Reading a nanobody interface with MinC

A tyrosine sits on one of the strands of the target, near a loop that carries a histidine and neighboring strands that carry leucines, a glutamate and an arginine. The target is the septum site-determining protein MinC from Burkholderiaceae, possibly a single domain of it, and the binder is a nanobody. All structures and binding effects here come from computer models, and none is measured.

Target sequence: MAPEQASEPVPVSNQPGGQTLVIDRPLRSGQQIYAKGDLVVLAPVSHGAEIIAEGNIHIYAPLRGRALAGVHGNHDARIFCTCLEPELISIAGIYRTTENPLPADVLGKAVQIRLEEEKLMIEPLRLT

Starting nanobody: EVQLVESGGGLVQAGGSLRLSCVASGIDIKDSLLAWYRQPPGNERDWVATILLDFTVLADSVKGRFTVSRDNAKNTLYLQMNSLEPEDTATYYCWDTSSKIWGQGTLVTVSS

Numbering runs sequentially along each chain, not by an antibody convention. Each trial alters the parent, meaning the best design so far, and every change is to the binder.

Should Leu52→Ile be made in CDR2, recognition of the target is predicted to deteriorate. Both side chains rest against the target's Tyr95, but the binder shifts and its Asp31 loses a hydrogen bond to that tyrosine. Isoleucine branches closer to the backbone than leucine, which may suit this spot less well. Leu52 stays.

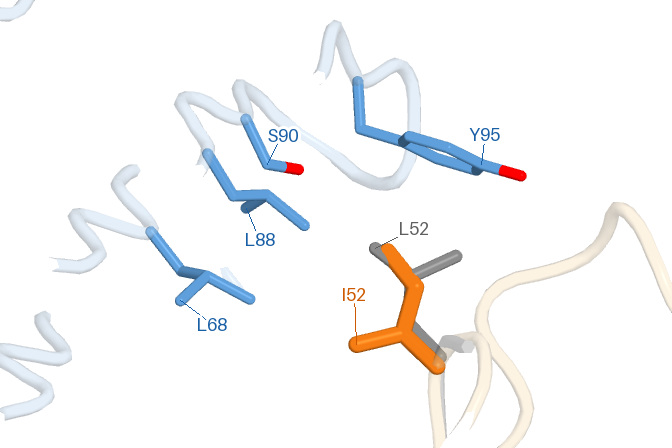
Leu52→Ile near target Leu68, Leu88 and Tyr95, with the old side chain gray, the new one orange and target residues blue. Each close-up shows one of several predicted models, with close polar atoms joined by dashes; some don't hold up in repeat predictions, and the text doesn't count them.

Here Lys30→Glu/Asp31→Tyr/Leu33→Gln is examined in CDR1. Predicted binding is greatly enhanced, and this becomes the parent. Position 30 has no lasting contact before or after. As the binder repositions, Tyr31 makes a backbone hydrogen bond to target Tyr95, the residue Asp31 also bonded to. Gln33 keeps leucine's contact with target Gly93 and adds a hydrogen bond to the backbone of Val71, something a hydrocarbon side chain cannot do. That bond plausibly helps, but the credit belongs to the whole set.

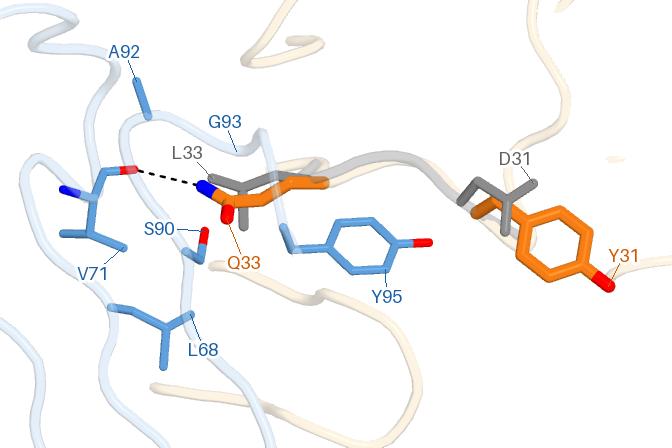
Leu33→Gln and Asp31→Tyr near target Val71, Gly93 and Tyr95.

In silico, Leu53→Ala in CDR2 should lower affinity. Leucine lies against target Tyr95, whereas alanine only grazes Leu88, and the binder's Phe55 also loses touch with target Ile52. New contacts elsewhere do not compensate, suggesting that the tyrosine ring needs more nonpolar cover than a methyl group supplies. Leu53 stays.

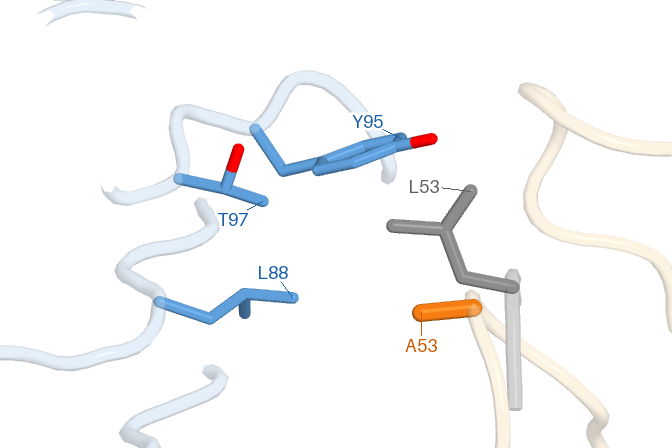
Leu53→Ala near target Leu88, Tyr95 and Thr97.

The Tyr31→Lys/Leu53→Ile/Thr56→Asp variant shows essentially unchanged predicted binding, so the parent stands. Ile53 still covers target Tyr95, while Lys31 and Asp56 preserve the backbone hydrogen bonds to target Tyr95 and Gln32, respectively. Bonds made through the backbone can survive a side-chain swap, which may explain why such different residues are tolerated.

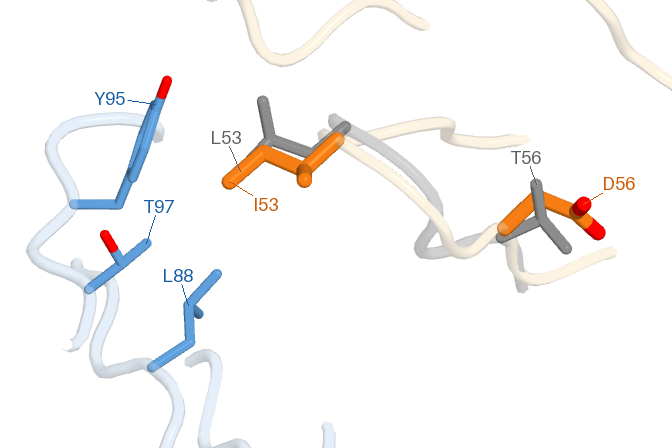
Leu53→Ile and Thr56→Asp, with target Leu88, Tyr95 and Thr97.

The binder bearing Asp54→Pro in CDR2 is predicted to fall far short of the parent. Aspartate forms a salt bridge with target Arg66; with proline, no reliable bound arrangement emerges. Proline removes the charge and also restricts the backbone, so either effect could be responsible. Asp54 stays.

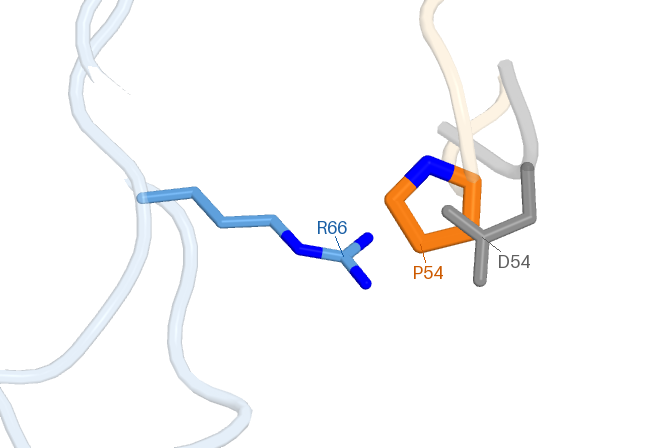
Asp54→Pro laid onto the parent's pose beside target Arg66.

The Ser98→Pro variant, altered in CDR3, has about the same modelled binding as the parent and is not kept. Serine only brushes target Ile94, while the proline ring settles against both Gly93 and Ile94. The binder's Tyr37 gains a hydrogen bond to target His72 as its Trp95 loses contact there, so gains and losses may cancel.

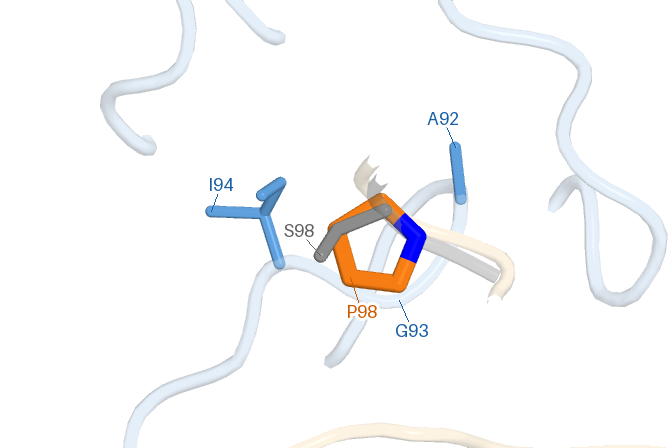
Ser98→Pro near target Ala92, Gly93 and Ile94.

Should Trp95→Phe be made in CDR3, predicted recognition continues much as before. Tryptophan leans on target His72, which the smaller ring scarcely reaches, and the binder's Tyr37 hydrogen-bonds to the histidine instead. The tryptophan's contact therefore seems dispensable, though the parent retains Trp95.

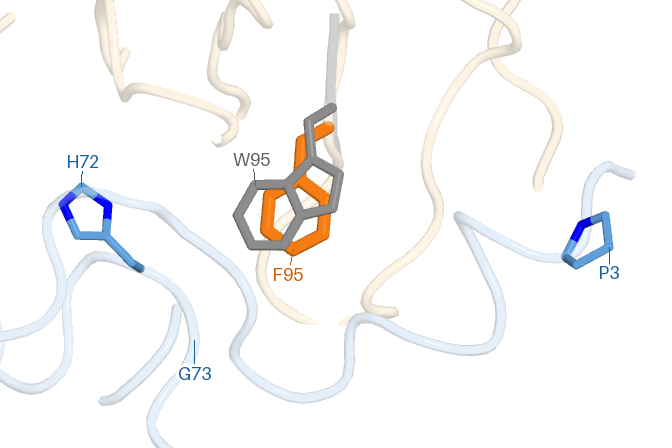
Trp95→Phe near target His72 and Gly73.

Here Ser99→Arg is examined in CDR3. Predicted binding is enhanced, giving a new parent. Neither residue holds a persistent contact with the target, but the neighbors adjust: the binder's Thr97 takes over from Trp95 against target His72, and Ser98 closes onto target Gly93 and Ile94. The benefit may come indirectly through the loop's shape, since no direct arginine contact explains it.

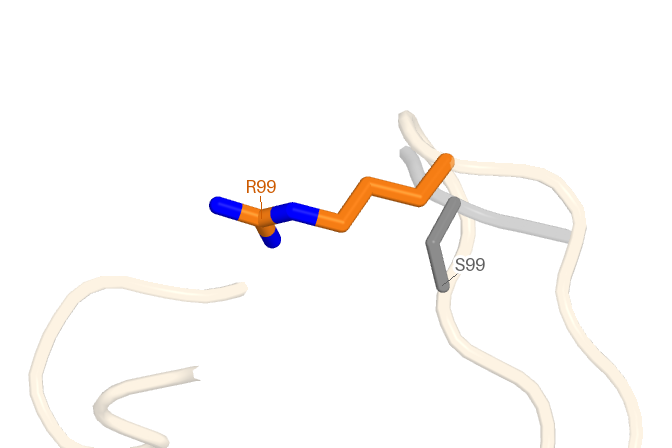
Ser99→Arg, with no target residue close enough to be drawn.

In silico, Thr56→Lys/Val57→Ala/Ser98→Arg should leave affinity about the same, and the parent stands. Lys56 keeps the backbone hydrogen bond to target Gln32, as aspartate did, so this position appears indifferent to charge. Ala57 largely gives up valine's contact with Gln32. Arg98 still meets target Ile94 but leaves Gly93, which the binder's Thr97 picks up.

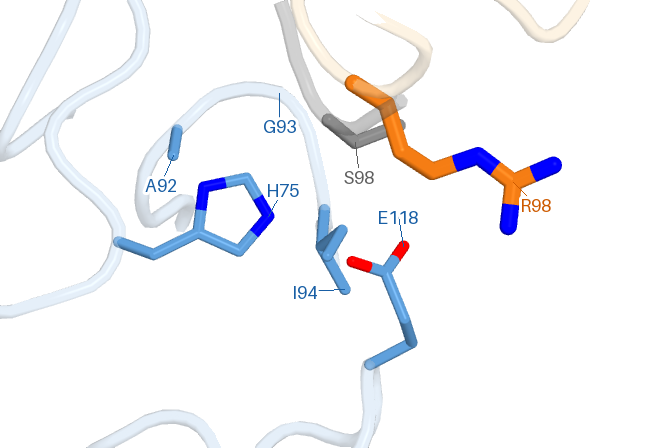
Ser98→Arg near target His75, Gly93, Ile94 and Glu118.

The Leu53→Ile/Phe55→Asn/Trp95→Gln variant shows poorer predicted binding and is dropped. Ile53 still meets target Tyr95, and Gln95 loses what little contact tryptophan had with target His72. Asn55 trades phenylalanine's packing against target Glu50, Ile52 and Leu68 for a hydrogen bond to Glu50. The binder shifts, bringing its Asp54 close to the like-charged Glu50. Lost nonpolar contact and charge repulsion are plausible costs, though no single change is isolated.

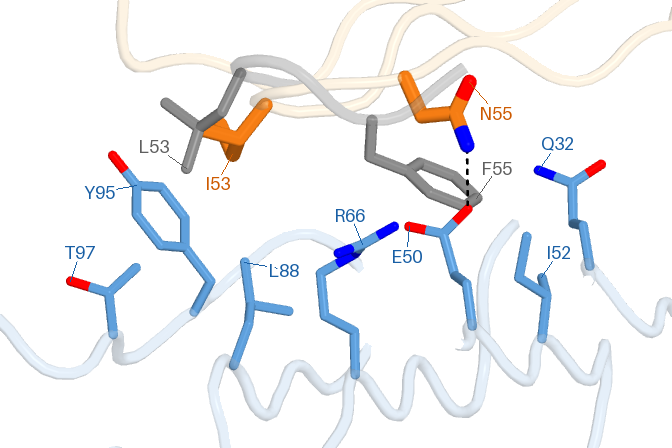
Phe55→Asn and Leu53→Ile near target Glu50, Ile52, Arg66 and Tyr95.

The binder bearing Leu53→Phe/Phe55→Tyr/Ser98→Tyr badly underperforms the parent in the prediction and is discarded. Phe53 stays on target Tyr95, but Tyr55 leaves phenylalanine's partners for Arg66 and Leu88. Tyr98 reaches past target Ile94 to His75, Leu115, Glu117 and Glu118, adding hydrogen bonds. Meanwhile the binder moves, losing the Asp54 salt bridge and the backbone bonds of Tyr31 and Thr56. The larger rings seem to win new contacts at the expense of established ones.

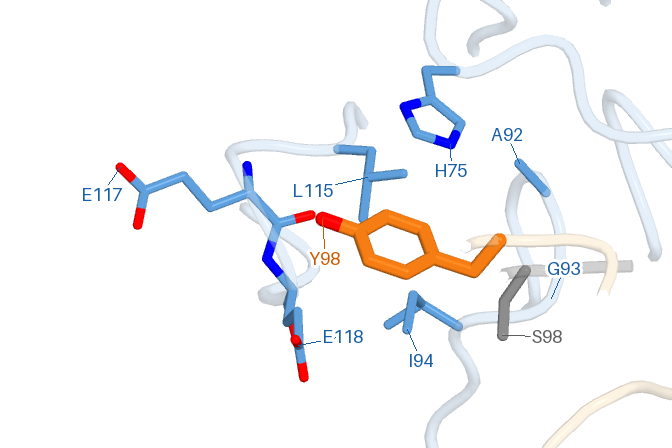
Ser98→Tyr near target His75, Ile94, Leu115, Glu117 and Glu118.

The Lys100→Asn variant, altered in CDR3, has reduced predicted binding, so Lys100 stays. Lysine skims target Gly73 and His75, while asparagine skims Glu8 and Pro11. The binder's Thr97 hands its contact with target His72 back to Trp95, undoing part of the adjustment seen with Arg99. Loop shape or the lost positive charge may matter, but such faint contacts do not settle the cause.

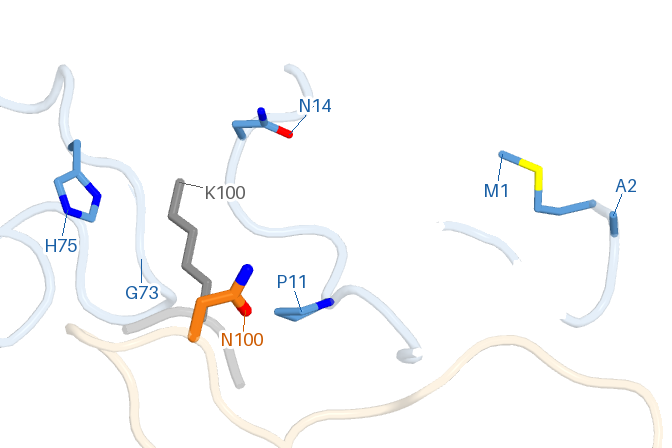
Lys100→Asn near target Pro11, Gly73 and His75.

Should Leu52→Phe/Asp54→Asn/Ser98→Phe be made, recognition is predicted to deteriorate sharply, so the parent stands. Phe52 adds target Leu68 and Leu88 to leucine's contact with Tyr95, and Phe98 stretches from target Ile94 toward His75 and Glu118. However, neutral Asn54 loses the salt bridge to target Arg66, and Tyr31 loses its backbone bond. Those polar losses may outweigh the added packing, though the three changes cannot be separated.

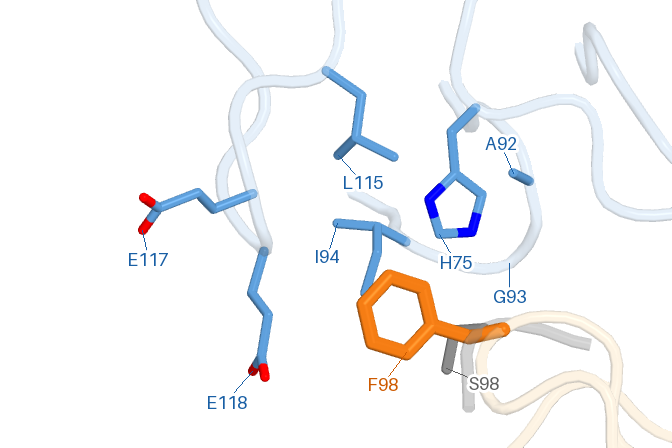
Ser98→Phe near target His75, Ile94 and Glu118.

Here Ser98→Ala is examined. Predicted binding is essentially unaffected, and serine is retained. Alanine keeps the contact with target Gly93 but lets go of Ile94, while the binder's Thr97 also reaches Gly93. Together with the proline result, this suggests that the serine hydroxyl contributes little.

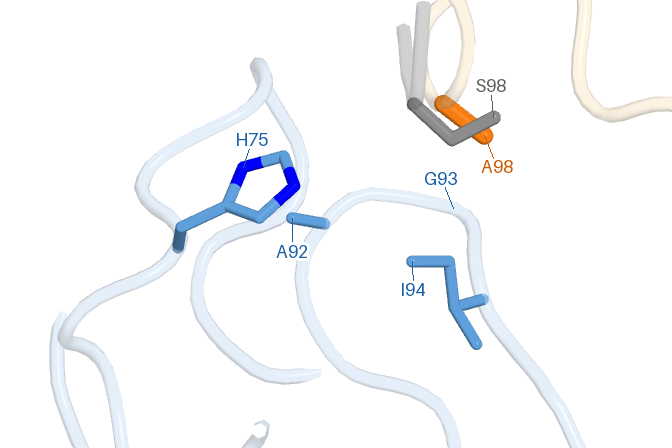
Ser98→Ala near target Gly93 and Ile94.

In silico, Leu52→Tyr should not appreciably alter affinity, and Leu52 stays. The new ring leaves target Tyr95 for Glu50, Leu68 and Leu88, and the residue hydrogen-bonds to Glu50 and Arg66. The binder shifts and the Asp54 salt bridge disappears. The new bonds may substitute for it, so that bridge is not indispensable in every setting.

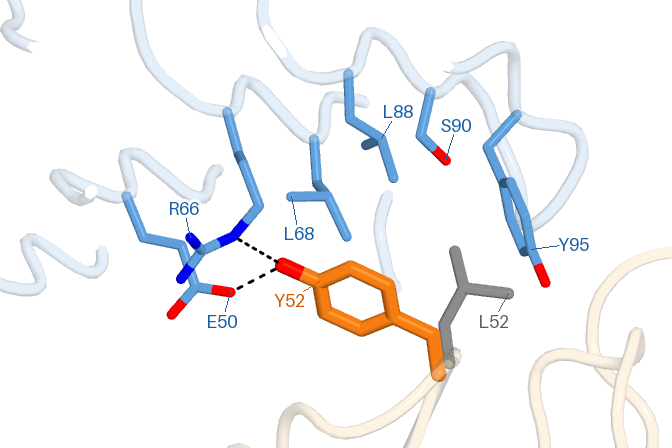
Leu52→Tyr near target Glu50, Arg66, Leu68, Leu88 and Tyr95.

The Tyr31→Phe variant shows much the same predicted binding, and tyrosine is retained. Removing the hydroxyl leaves the backbone hydrogen bond to target Tyr95 intact. As with lysine earlier, the backbone link seems to matter more than the particular side chain.

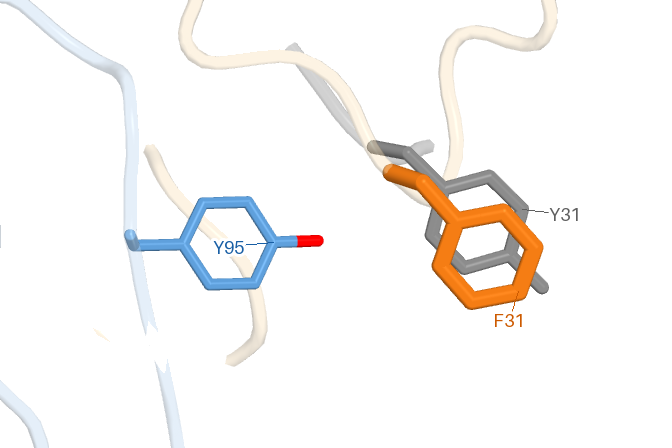
Tyr31→Phe beside target Tyr95.

The binder bearing Phe55→Ile in CDR2 is predicted to outperform the parent and replaces it. Isoleucine keeps the contacts with target Glu50 and Leu68, gives up Ile52, and adds Arg66 and Leu88. The binder's Val57 moves from target Gln32 to cover Ile52. A compact, branched side chain seems to fit better than a flat ring among these leucines and the carbon stems of the charged residues.

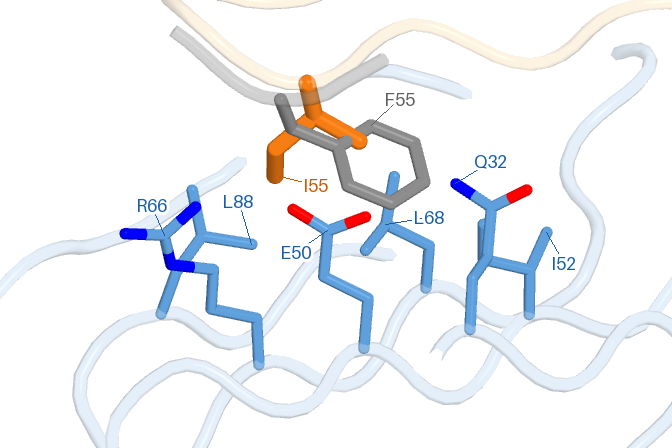
Phe55→Ile near target Glu50, Ile52, Arg66, Leu68 and Leu88.

The Gln33→Asp/Asp54→Trp/Val57→Gln variant has greatly reduced predicted binding and is discarded. No trustworthy complex is obtained, so its contacts are unknown. In the parent, Gln33 bonds to the backbone of target Val71, Asp54 pairs with Arg66, and Val57 lies against target Tyr34 and Ile52. Shortening the first, replacing the second with a bulky neutral ring and making the third polar could each do harm.

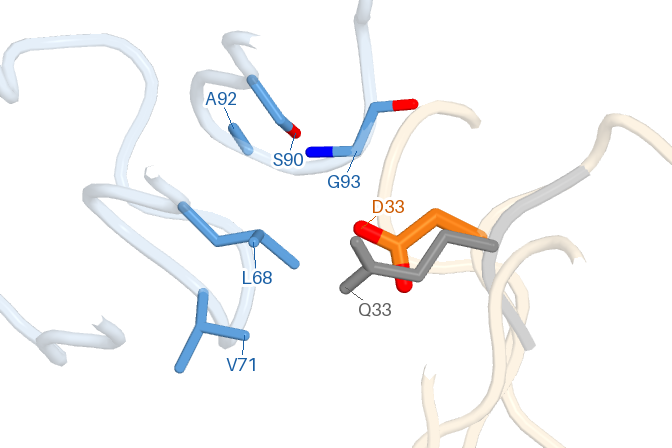
Gln33→Asp laid onto the parent's pose near target Leu68, Val71 and Gly93.

The best design overall carries Lys30→Glu/Asp31→Tyr/Leu33→Gln/Phe55→Ile/Ser99→Arg. It is predicted to bind far better than the start, and its interface is modelled with confidence.

Final nanobody: EVQLVESGGGLVQAGGSLRLSCVASGIDIEYSQLAWYRQPPGNERDWVATILLDITVLADSVKGRFTVSRDNAKNTLYLQMNSLEPEDTATYYCWDTSRKIWGQGTLVTVSS

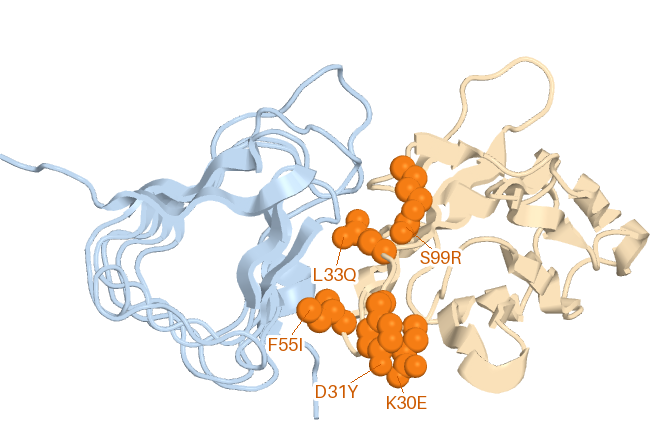
The whole final complex, with the target pale blue, the binder pale orange and side chains that differ from the start as orange spheres.

The predictions favor a nonpolar CDR2 surface bordered by polar links. Target Tyr95 is covered by the binder's Leu52 and Leu53, with isoleucine disfavored at 52 and alanine at 53. The patch around target Leu68 and Leu88 prefers isoleucine to phenylalanine at binder position 55, while Val57 and framework Trp47 cover target Tyr34. Target Arg66 appears to want a polar partner, normally Asp54: every variant replacing that aspartate fares much worse, although Tyr52 can apparently stand in for its salt bridge. Gln33 supplies a hydrogen bond to the backbone of target Val71, and binder positions 31 and 56 make backbone bonds that tolerate varied side chains.

In CDR3, the predictions favor Arg99 and Lys100, probably for indirect reasons, with Thr97 against target His72 and a small residue sufficient at 98. They argue against proline at 54 and, less certainly because the changes come in groups, against aromatic rings at 98 and asparagine at 55. Above all, they disfavor extra bulk that gains contacts while breaking polar links and supplying no replacement at Arg66.